Side-chain replacements in an antibody Fv directed at FlgN

The target is the flagellar protein FlgN from Eubacteriales: MISQQVLSAASAAERQMYLALSEVEDLTQELAQAIDRQDQVSVRLFLSLRQEQINRLTEQKALLQHLCSQLPAESAALLQGILSGTPPSSCPEAEELSRQVERNRILLERVLRADLRSSQRLCGRDSFYGTR

The starting Fv, with heavy (HC) and light (LC) chains each numbered sequentially, is: VH: EVQLQESGPSLVKPSQTLSLTCSVTGDSIDDKQWSWIRKFPGNKLEYMGYIDFNGIEDYHPSLKSRISITRDTSKNQYYLQLNSVTTEDTATYYCARHRLKYWGQGTSVTVSS VL: DIVLTQSPATLSVTPGDSVSLSCRASQSVKSTLHWYQQKSHESPRLLIKYTKIRISGIPSRFSGSGSGTDFTLSINSVETEDFGMYFCQQRNTFLTTFGGGTKLEIK

A model of the two together, with the target as the first chain:
């Protein structure tokens, strides 16, 4: 069982991640255009701006991990499953949170596809996705 | 080229529901975030809320109790419904796409007896 | 909520003057601050995003600067087509907000 307070905090973090991913998507598009016109000053600027939003994502992921760490083992496993998109069991009270997680999963996939194209254009410079 | 166009009544009576339509061409509303913004007399802008590609809506807290944003992807349209209007809802209403680069022309709505 | 305060409320200038419009945020928005122009009977037009990135097609006389809480839109040598309303906007929170606007008018 996961309390409404915990569900609300998780949803707030997922909303922050949505905002950051949306900014990353826009900046990745700007980056691709700057690469195509060979504008290295703008490329460096857009990479820096995008990194600020990636740091925001990392911060929200850390908040979610902390939230899970404060729960009993059964509740933590359930929340972790919901947040990863593979809940171990049905959790109707987390329906809104699950929708937020799915939205972010879809958006992240879009961003990663766009960034792969940008990485290929940079000839290996300034565009590194290690674990993403 | 992305184009947005608002349509709906220009006059609504107090306590009634304001209903507006945004028709989108040049893009699919399945794919992005779609917003409603209004401009009051006196040139103040208010971001009212959005509906996104996953059907999730978020609204301005002061409007939450009486606002609804919906969509019809088969018509490539999205809608604003604002219940229980008062004269304070008199404004020009805009639809706009994600990042607010593309705006409709705006539609003037007066709430008056 | 992040409140954006624009000043002055009105600027009266002669074409050819250079002006600066201020936007102050109640808390840091880092670099995520955007500027719009709205002329009479037109929709808002995005001018500058991320503090200083001019949108394609926007004249070079427009520039942006600032960071954190204090931001400036500069117009070097105002032209007659530049008169209208100017708004700042932040997207650093779930609910995006706009400043109250600065009216640029002919003296």
């Amino acid at each position: 069982m996961i309390s409404q307070q915990v569900l609300s905090a998780a949803s707030a973090a997922e909303r922050q991640m949505y905002l950051a991913l949306s900014e990353v998507e826009d900046l990745t598009q700007e980056l691709a255009q700057a690469i195509d016109r060979q504008d290295q000053v703008s490329v460096r600027l857009f990479l820096s701006l995008r990194q600020e939003q990636i740091n925001r994502l990392t911060e929200q992921k850390a908040l979610l991990q902390h939230l899970c760490s404060q729960l009993p083992a059964e509740s933590a496993a359930l929340l972790q499953g919901i947040l990863s998109g593979t809940p171990p069991s049905s959790c109707p009270e987390a329906e809104e949170l699950s929708r937020q997680v799915e939205r972010n999963r879809i958006l992240l996939e879009r961003v990663l596809r766009a960034d792969l194209r940008s990485s290929q254009r940079l000839c290996g410079r300034d565009s590194f996705y290690g674990t993403r | 080229e992305v184009q947005l166009q608002e349509s709906g009544p220009s006059l609504v009576k107090p306590s009634q529901t304001l209903s507006l339509t945004c028709s989108v061409t040049g893009d699919s509303i399945d794919d992005k975030q779609w917003s409603w913004i209004r401009k009051f007399p006196g040139n103040k802008l208010e971001y009212m809320g959005y509906i996104d590609f996953n059907g999730i809506e978020d609204y301005h807290p002061s409007l939450k109790s009486r606002i609804s944003i919906t969509r019809d992807t088969s018509k490539n349209q999205y809608y604003l419904q604002l219940n229980s209007v008062t004269t304070e809802d008199t404004a020009t209403y805009y639809c706009a796409r994600h990042r607010l680069k593309y705006w409709g022309q705006g539609t003037s709505v007066t709430v008056s007896s | 909520d992040i409140v954006l305060t624009q000043s002055p409320a009105t600027l009266s200038v002669t074409p050819g003057d250079s002006v600066s419009l201020s936007c102050r945020a109640s808390q840091s928005v880092k670099s995520t601050l955007h500027w719009y122009q709205q002329k009479s009977h037109e929709s808002p037009r995005l001018l500058i995003k991320y503090t200083k990135i001019r949108i394609s097609g926007i004249p070079s006389r427009f520039s942006g600067s600032g960071s954190g809480t204090d931001f400036t839109l500069s117009i070097n040598s105002v032209e007659t087509e530049d008169f209208g309303m100017y708004f700042c906007q932040q997207r650093n929170t779930f609910l995006t907000t706009f400043g109250g606007g600065t009216k640029l008018e002919i003296k």

All structures and binding effects here are computed predictions, and experiments might show otherwise.

The first trial makes the replacement LC Lys30→Gln, where lysine grazes target Glu52. The replacement appears beneficial to predicted binding, and the variant becomes the template. Glutamine lies lightly against target Glu52 and Gln53, and LC Asn92 gains a hydrogen bond to target Arg56, which may account for the improvement.

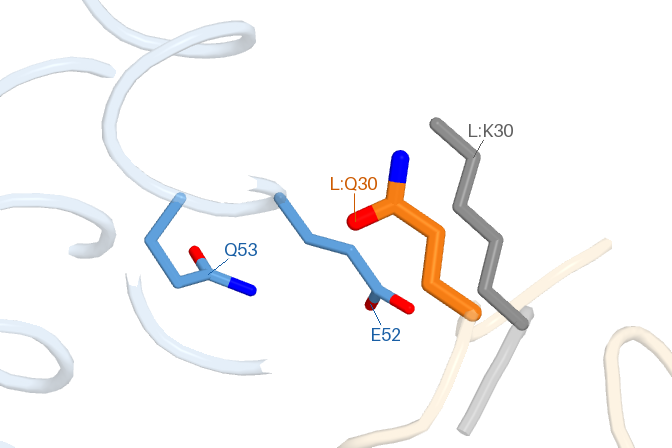
LC Lys30→Gln beside target Glu52 and Gln53, with the old side chain gray, the new one orange and target residues blue. Here and below, any dashes link polar atoms that lie close in one sampled model; some don't hold up in repeat predictions, and the text doesn't count them.

Trial 2 combines HC Asn54→Glu and HC Ile56→Asp. Both original residues rest on target Arg103, and the isoleucine also meets Arg99 and Gln100. Predicted affinity is maintained, and the template stays. HC Glu54 packs against target Ile106 and HC Asp56 against Arg103. Neither acid forms a salt bridge, which may be why negative charge brings no advantage beside these arginines.

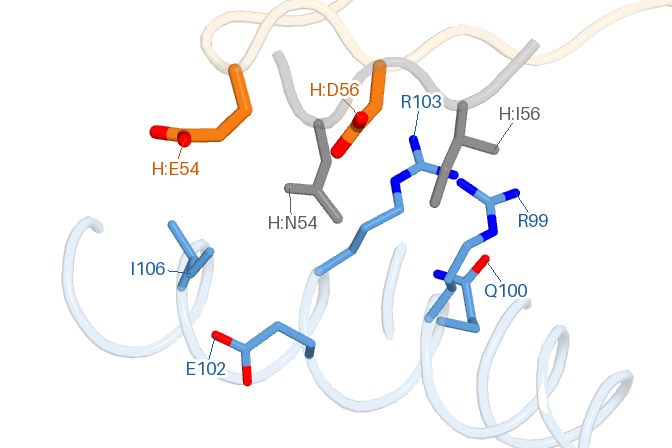
HC Ile56→Asp and Asn54→Glu with target Arg99, Arg103 and Ile106.

Trial 3 makes LC Ser31→Ala, Tyr50→Arg, Asn92→Val and Phe94→Leu. On the target, the serine hydrogen-bonds to Glu52, the tyrosine to Glu23 and Asp26, and the asparagine to Arg56, while the phenylalanine brushes Arg15 and Leu19. Binding is expected to be neither stronger nor weaker, so the set is not kept. The bonds to Glu52 and Arg56 disappear, but LC Arg50 forms salt bridges with Glu23 and Asp26, and LC Leu94 packs against Arg15, Tyr18 and Leu19. Gains and losses plausibly cancel.

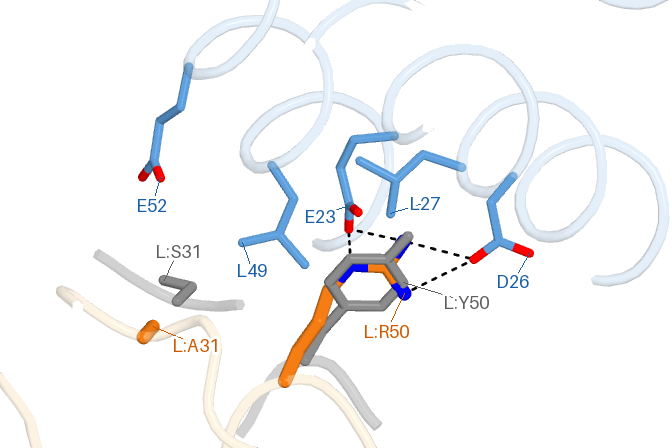
LC Tyr50→Arg and Ser31→Ala with target Glu23, Asp26 and Glu52.

Trial 4 pairs HC Phe53→Tyr with LC Arg91→Asp. The phenylalanine lies against target Tyr18, Arg103 and Ile106, and the arginine forms a salt bridge with target Glu23. When the pair is introduced, predicted binding is greatly weakened, and the template is retained. No reliable bound structure emerges. Repulsion between the new aspartate and Glu23 is a likely cause, although the tyrosine may contribute.

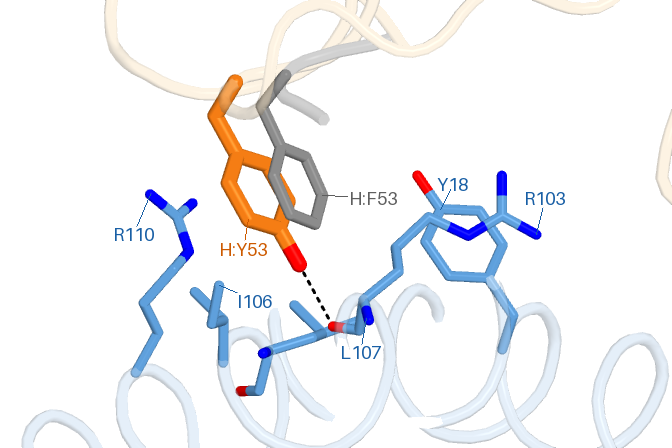
HC Phe53→Tyr with target Tyr18, Arg103 and Ile106.

Trial 5 makes HC Phe53→Gln, HC Ile56→Phe, LC Ile53→Tyr and LC Asn92→Tyr. The two HC residues flank target Arg103, LC Ile53 touches target Leu45 and Phe46, and LC Asn92 bonds to target Arg56. The variant shows better predicted binding and becomes the template. HC Gln53 lies against Arg110, and HC Phe56 spreads over target Arg99, Glu102, Arg103 and Ile106. LC Tyr53 keeps the hydrophobic contacts and adds a hydrogen bond to Arg37, while LC Tyr92 packs on Arg56 and preserves the backbone bond to it. Aromatic rings suit the long, flat side chains of arginines, which may explain the gain, but no single replacement can be credited.

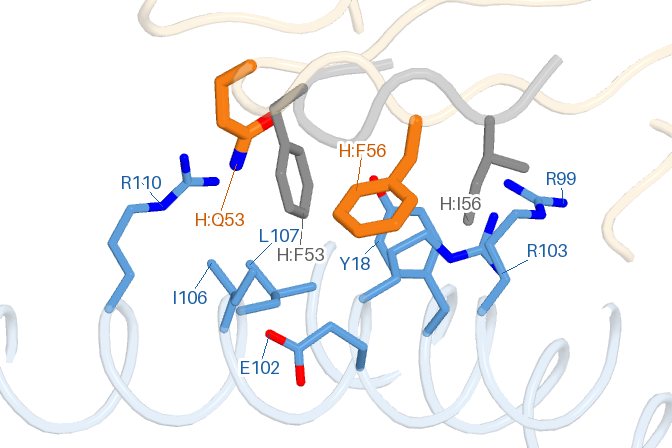
HC Ile56→Phe and Phe53→Gln with target Arg99, Arg103, Ile106 and Arg110.

Trial 6 tests HC Asn54→Ile, where asparagine now only skims target Ile106. The replacement appears inconsequential for predicted binding and is not kept. Isoleucine packs against target Arg103 and Ile106, but HC Phe56 loses its contact with Ile106, so one contact may simply displace another.

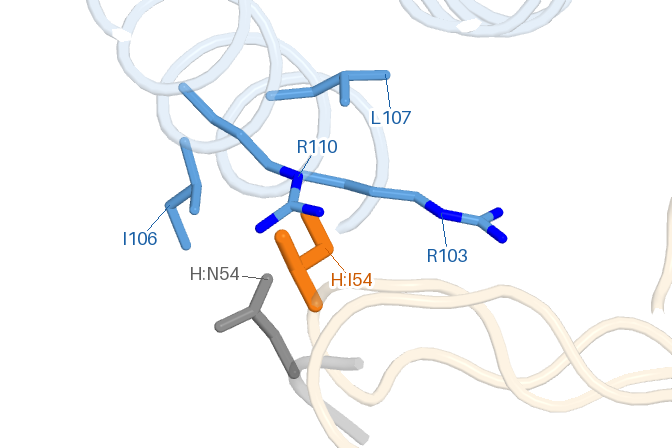
HC Asn54→Ile with target Arg103 and Ile106.

Trial 7 combines LC Thr32→Val and LC Phe94→Glu. The threonine is in marginal contact with target Glu23 and Gln53, and the phenylalanine now rests on target Arg15 and Leu19. Predicted affinity increases relative to the template, and both replacements are carried forward. Valine packs against Glu23, glutamate forms a salt bridge with Arg15, and LC Gln30 gains a hydrogen bond to target Gln53. Together these seem to outweigh the loss of salt bridges from HC Asp58 to Arg15 and from LC Arg91 to Glu23. The latter bridge thus looks dispensable, so its loss alone probably does not explain trial 4.

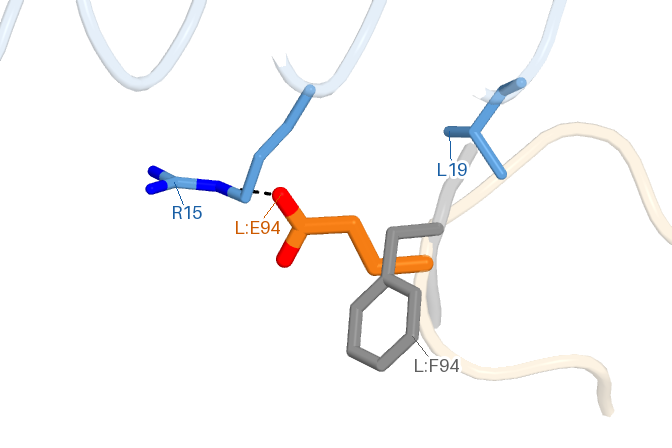
LC Phe94→Glu with target Arg15 and Leu19.

Trial 8 makes HC His98→Asn at a residue with no stable target contact. There is reason to expect little change in binding, and the template stands. Asparagine also stays clear of the target, consistent with a minor role in recognition.

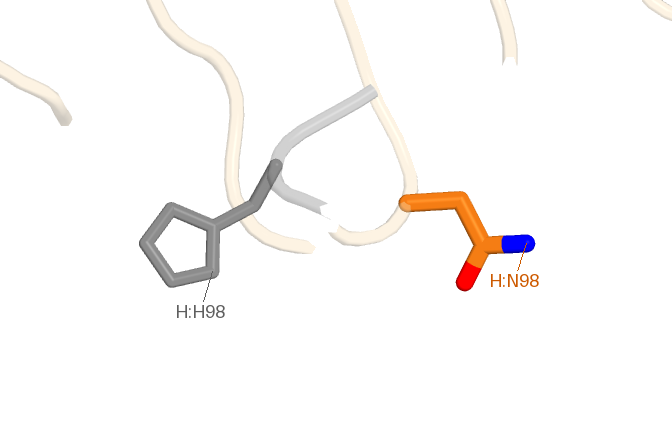
HC His98→Asn, with no target residue near enough to draw.

Trial 9 examines HC Ile29→Asn, where isoleucine has no lasting contact with FlgN. With this replacement, predicted binding is essentially unchanged, and the isoleucine is retained. Asparagine makes no contact either, and the loss of a salt bridge between HC Asp58 and target Arg103 has no evident cost.

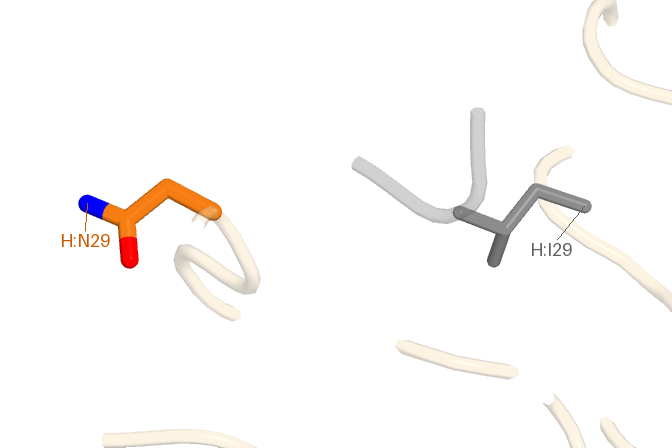
HC Ile29→Asn, with the old binder laid onto the new pose and no target residue close enough to show.

Trial 10 makes HC Lys32→Ser, where lysine does not steadily engage the target. The variant shows unchanged predicted binding and is not adopted. Serine has no partner either, so the charge here probably matters little.

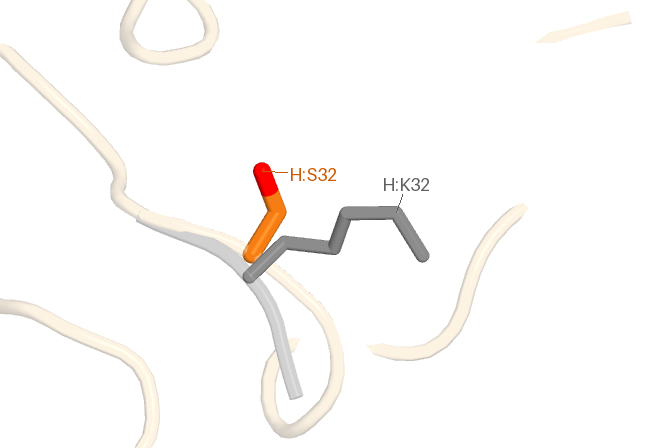
HC Lys32→Ser, with no target residue within drawing range.

Trial 11 combines HC Arg99→Asn with LC Tyr50→Phe, Tyr92→Lys and Glu94→Leu. The arginine forms a salt bridge with target Glu23 and bonds to the backbone of target Ser22. LC Tyr50 bonds to Glu23 and Asp26, LC Tyr92 lies on Arg56, and LC Glu94 pairs with Arg15. The set appears highly detrimental to predicted binding and is discarded. The complex can no longer be modelled with confidence. Two partners of Glu23 are removed at once and a lysine is placed near Arg56, and either could contribute.

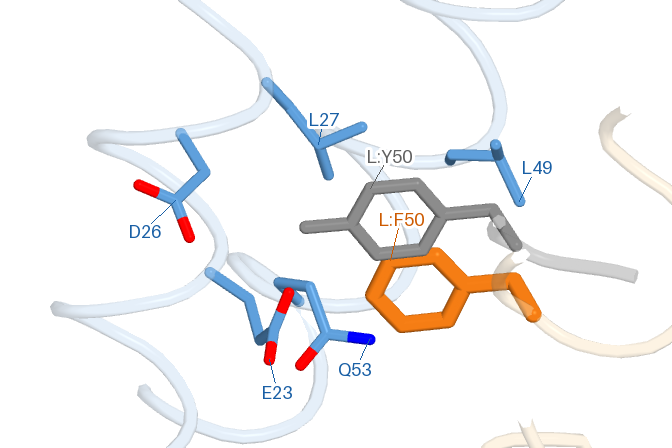
LC Tyr50→Phe with target Glu23, Asp26, Leu27 and Leu49.

Trial 12 makes HC Tyr50→Trp with LC Tyr50→Phe, Tyr53→Phe and Glu94→Leu. These tyrosines hydrogen-bond, respectively, to target Arg103, to Glu23 and Asp26, and to Arg37, and the glutamate pairs with Arg15. Predicted affinity decreases sharply, and the template is retained. All four new residues pack against the target, but none of those polar bonds survives. Hydrophobic contact alone seems a poor substitute on so charged a surface, though the blame cannot be apportioned.

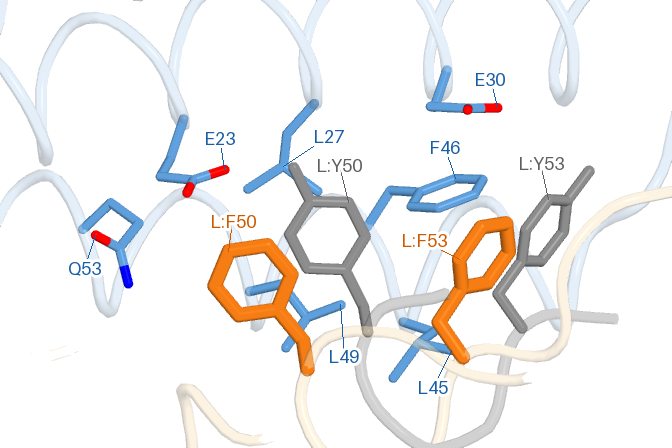
LC Tyr50→Phe and Tyr53→Phe with target Glu23, Leu27, Leu45, Phe46 and Leu49.

Trial 13 tests HC Leu100→Ala, where leucine makes no steady target contact. The replacement is expected to make binding weaker and is not kept. Alanine makes no contact either, so the interface does not explain the result. The leucine may support the loop that carries HC Arg99.

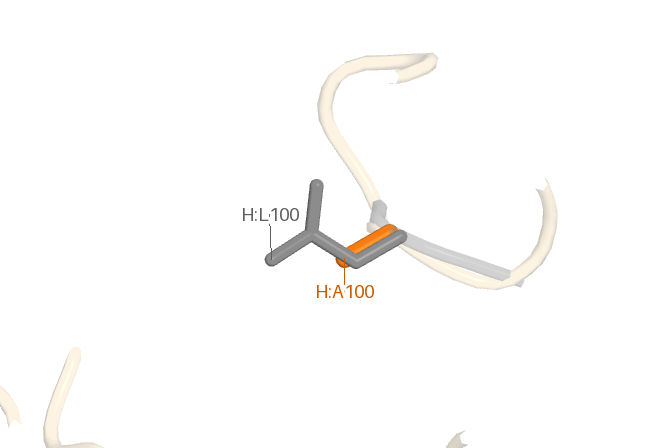
HC Leu100→Ala, with no target residue near enough to show.

Trial 14 makes HC Phe56→Tyr, HC Arg99→Gly, LC Ser31→Arg and LC Tyr50→Thr. The phenylalanine covers target Arg99 and Arg103, the serine bonds to target Glu52, and the arginine and tyrosine both engage target Glu23 and Asp26. When these replacements enter the template, predicted binding is severely weakened, and they are rejected. The Fv shifts on the target. LC Arg31 forms a salt bridge with Glu52 and HC Tyr56 still meets Arg103, but glycine makes no steady contact and threonine only grazes Leu49, Glu52 and Gln53. Losing two partners of the acidic patch is the likely cause.

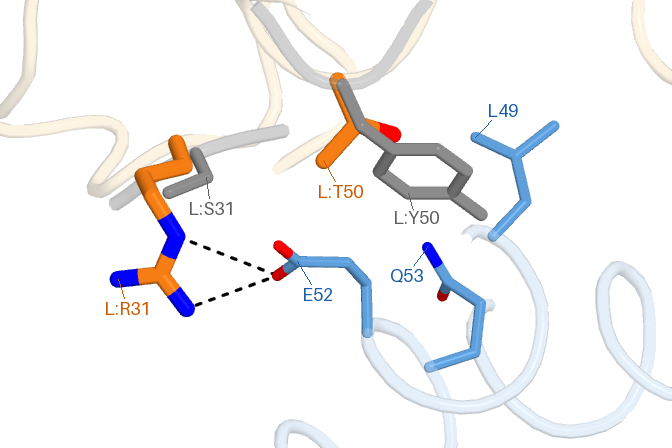
LC Tyr50→Thr and Ser31→Arg with target Leu49, Glu52 and Gln53, the old binder laid onto the new pose.

The best design is the template from trial 7, which is confidently modelled and predicted to bind far better than the starting Fv. It carries HC Gln53 and Phe56, with LC Gln30, Val32, Tyr53, Tyr92 and Glu94.

Its sequence is: VH: EVQLQESGPSLVKPSQTLSLTCSVTGDSIDDKQWSWIRKFPGNKLEYMGYIDQNGFEDYHPSLKSRISITRDTSKNQYYLQLNSVTTEDTATYYCARHRLKYWGQGTSVTVSS VL: DIVLTQSPATLSVTPGDSVSLSCRASQSVQSVLHWYQQKSHESPRLLIKYTKYRISGIPSRFSGSGSGTDFTLSINSVETEDFGMYFCQQRYTELTTFGGGTKLEIK

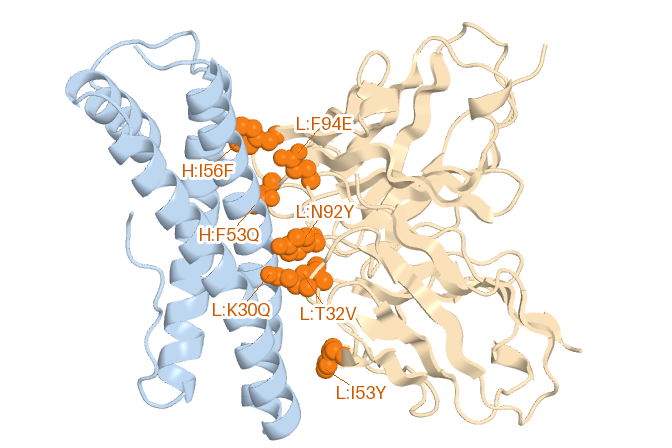
The final complex, with the target pale blue, the binder pale orange and side chains that differ from the start as orange spheres.

The predictions favor cations and hydrogen-bond donors facing target Glu23, Asp26 and Glu30, supplied by HC Arg99, LC Lys49 and LC Tyr50. Arginine at LC 50 is tolerated alongside other changes, whereas every variant with phenylalanine or threonine there fares badly. Around target Arg103 and Arg15, the favored design places acids at HC 52, HC 58 and LC 94, with the hydroxyl of HC Tyr50 also bonding to Arg103. It lays aromatic rings at HC 56 and LC 92 against target arginines, uses tyrosine at LC 53 to cover Leu45 and Phe46 while reaching Arg37, and meets Glu52 and Gln53 with neutral polar residues at LC 30 and 31. The predictions argue against an acid at LC 91, stripping several polar contacts at once and shortening HC Leu100 to alanine, although only the last is tested alone.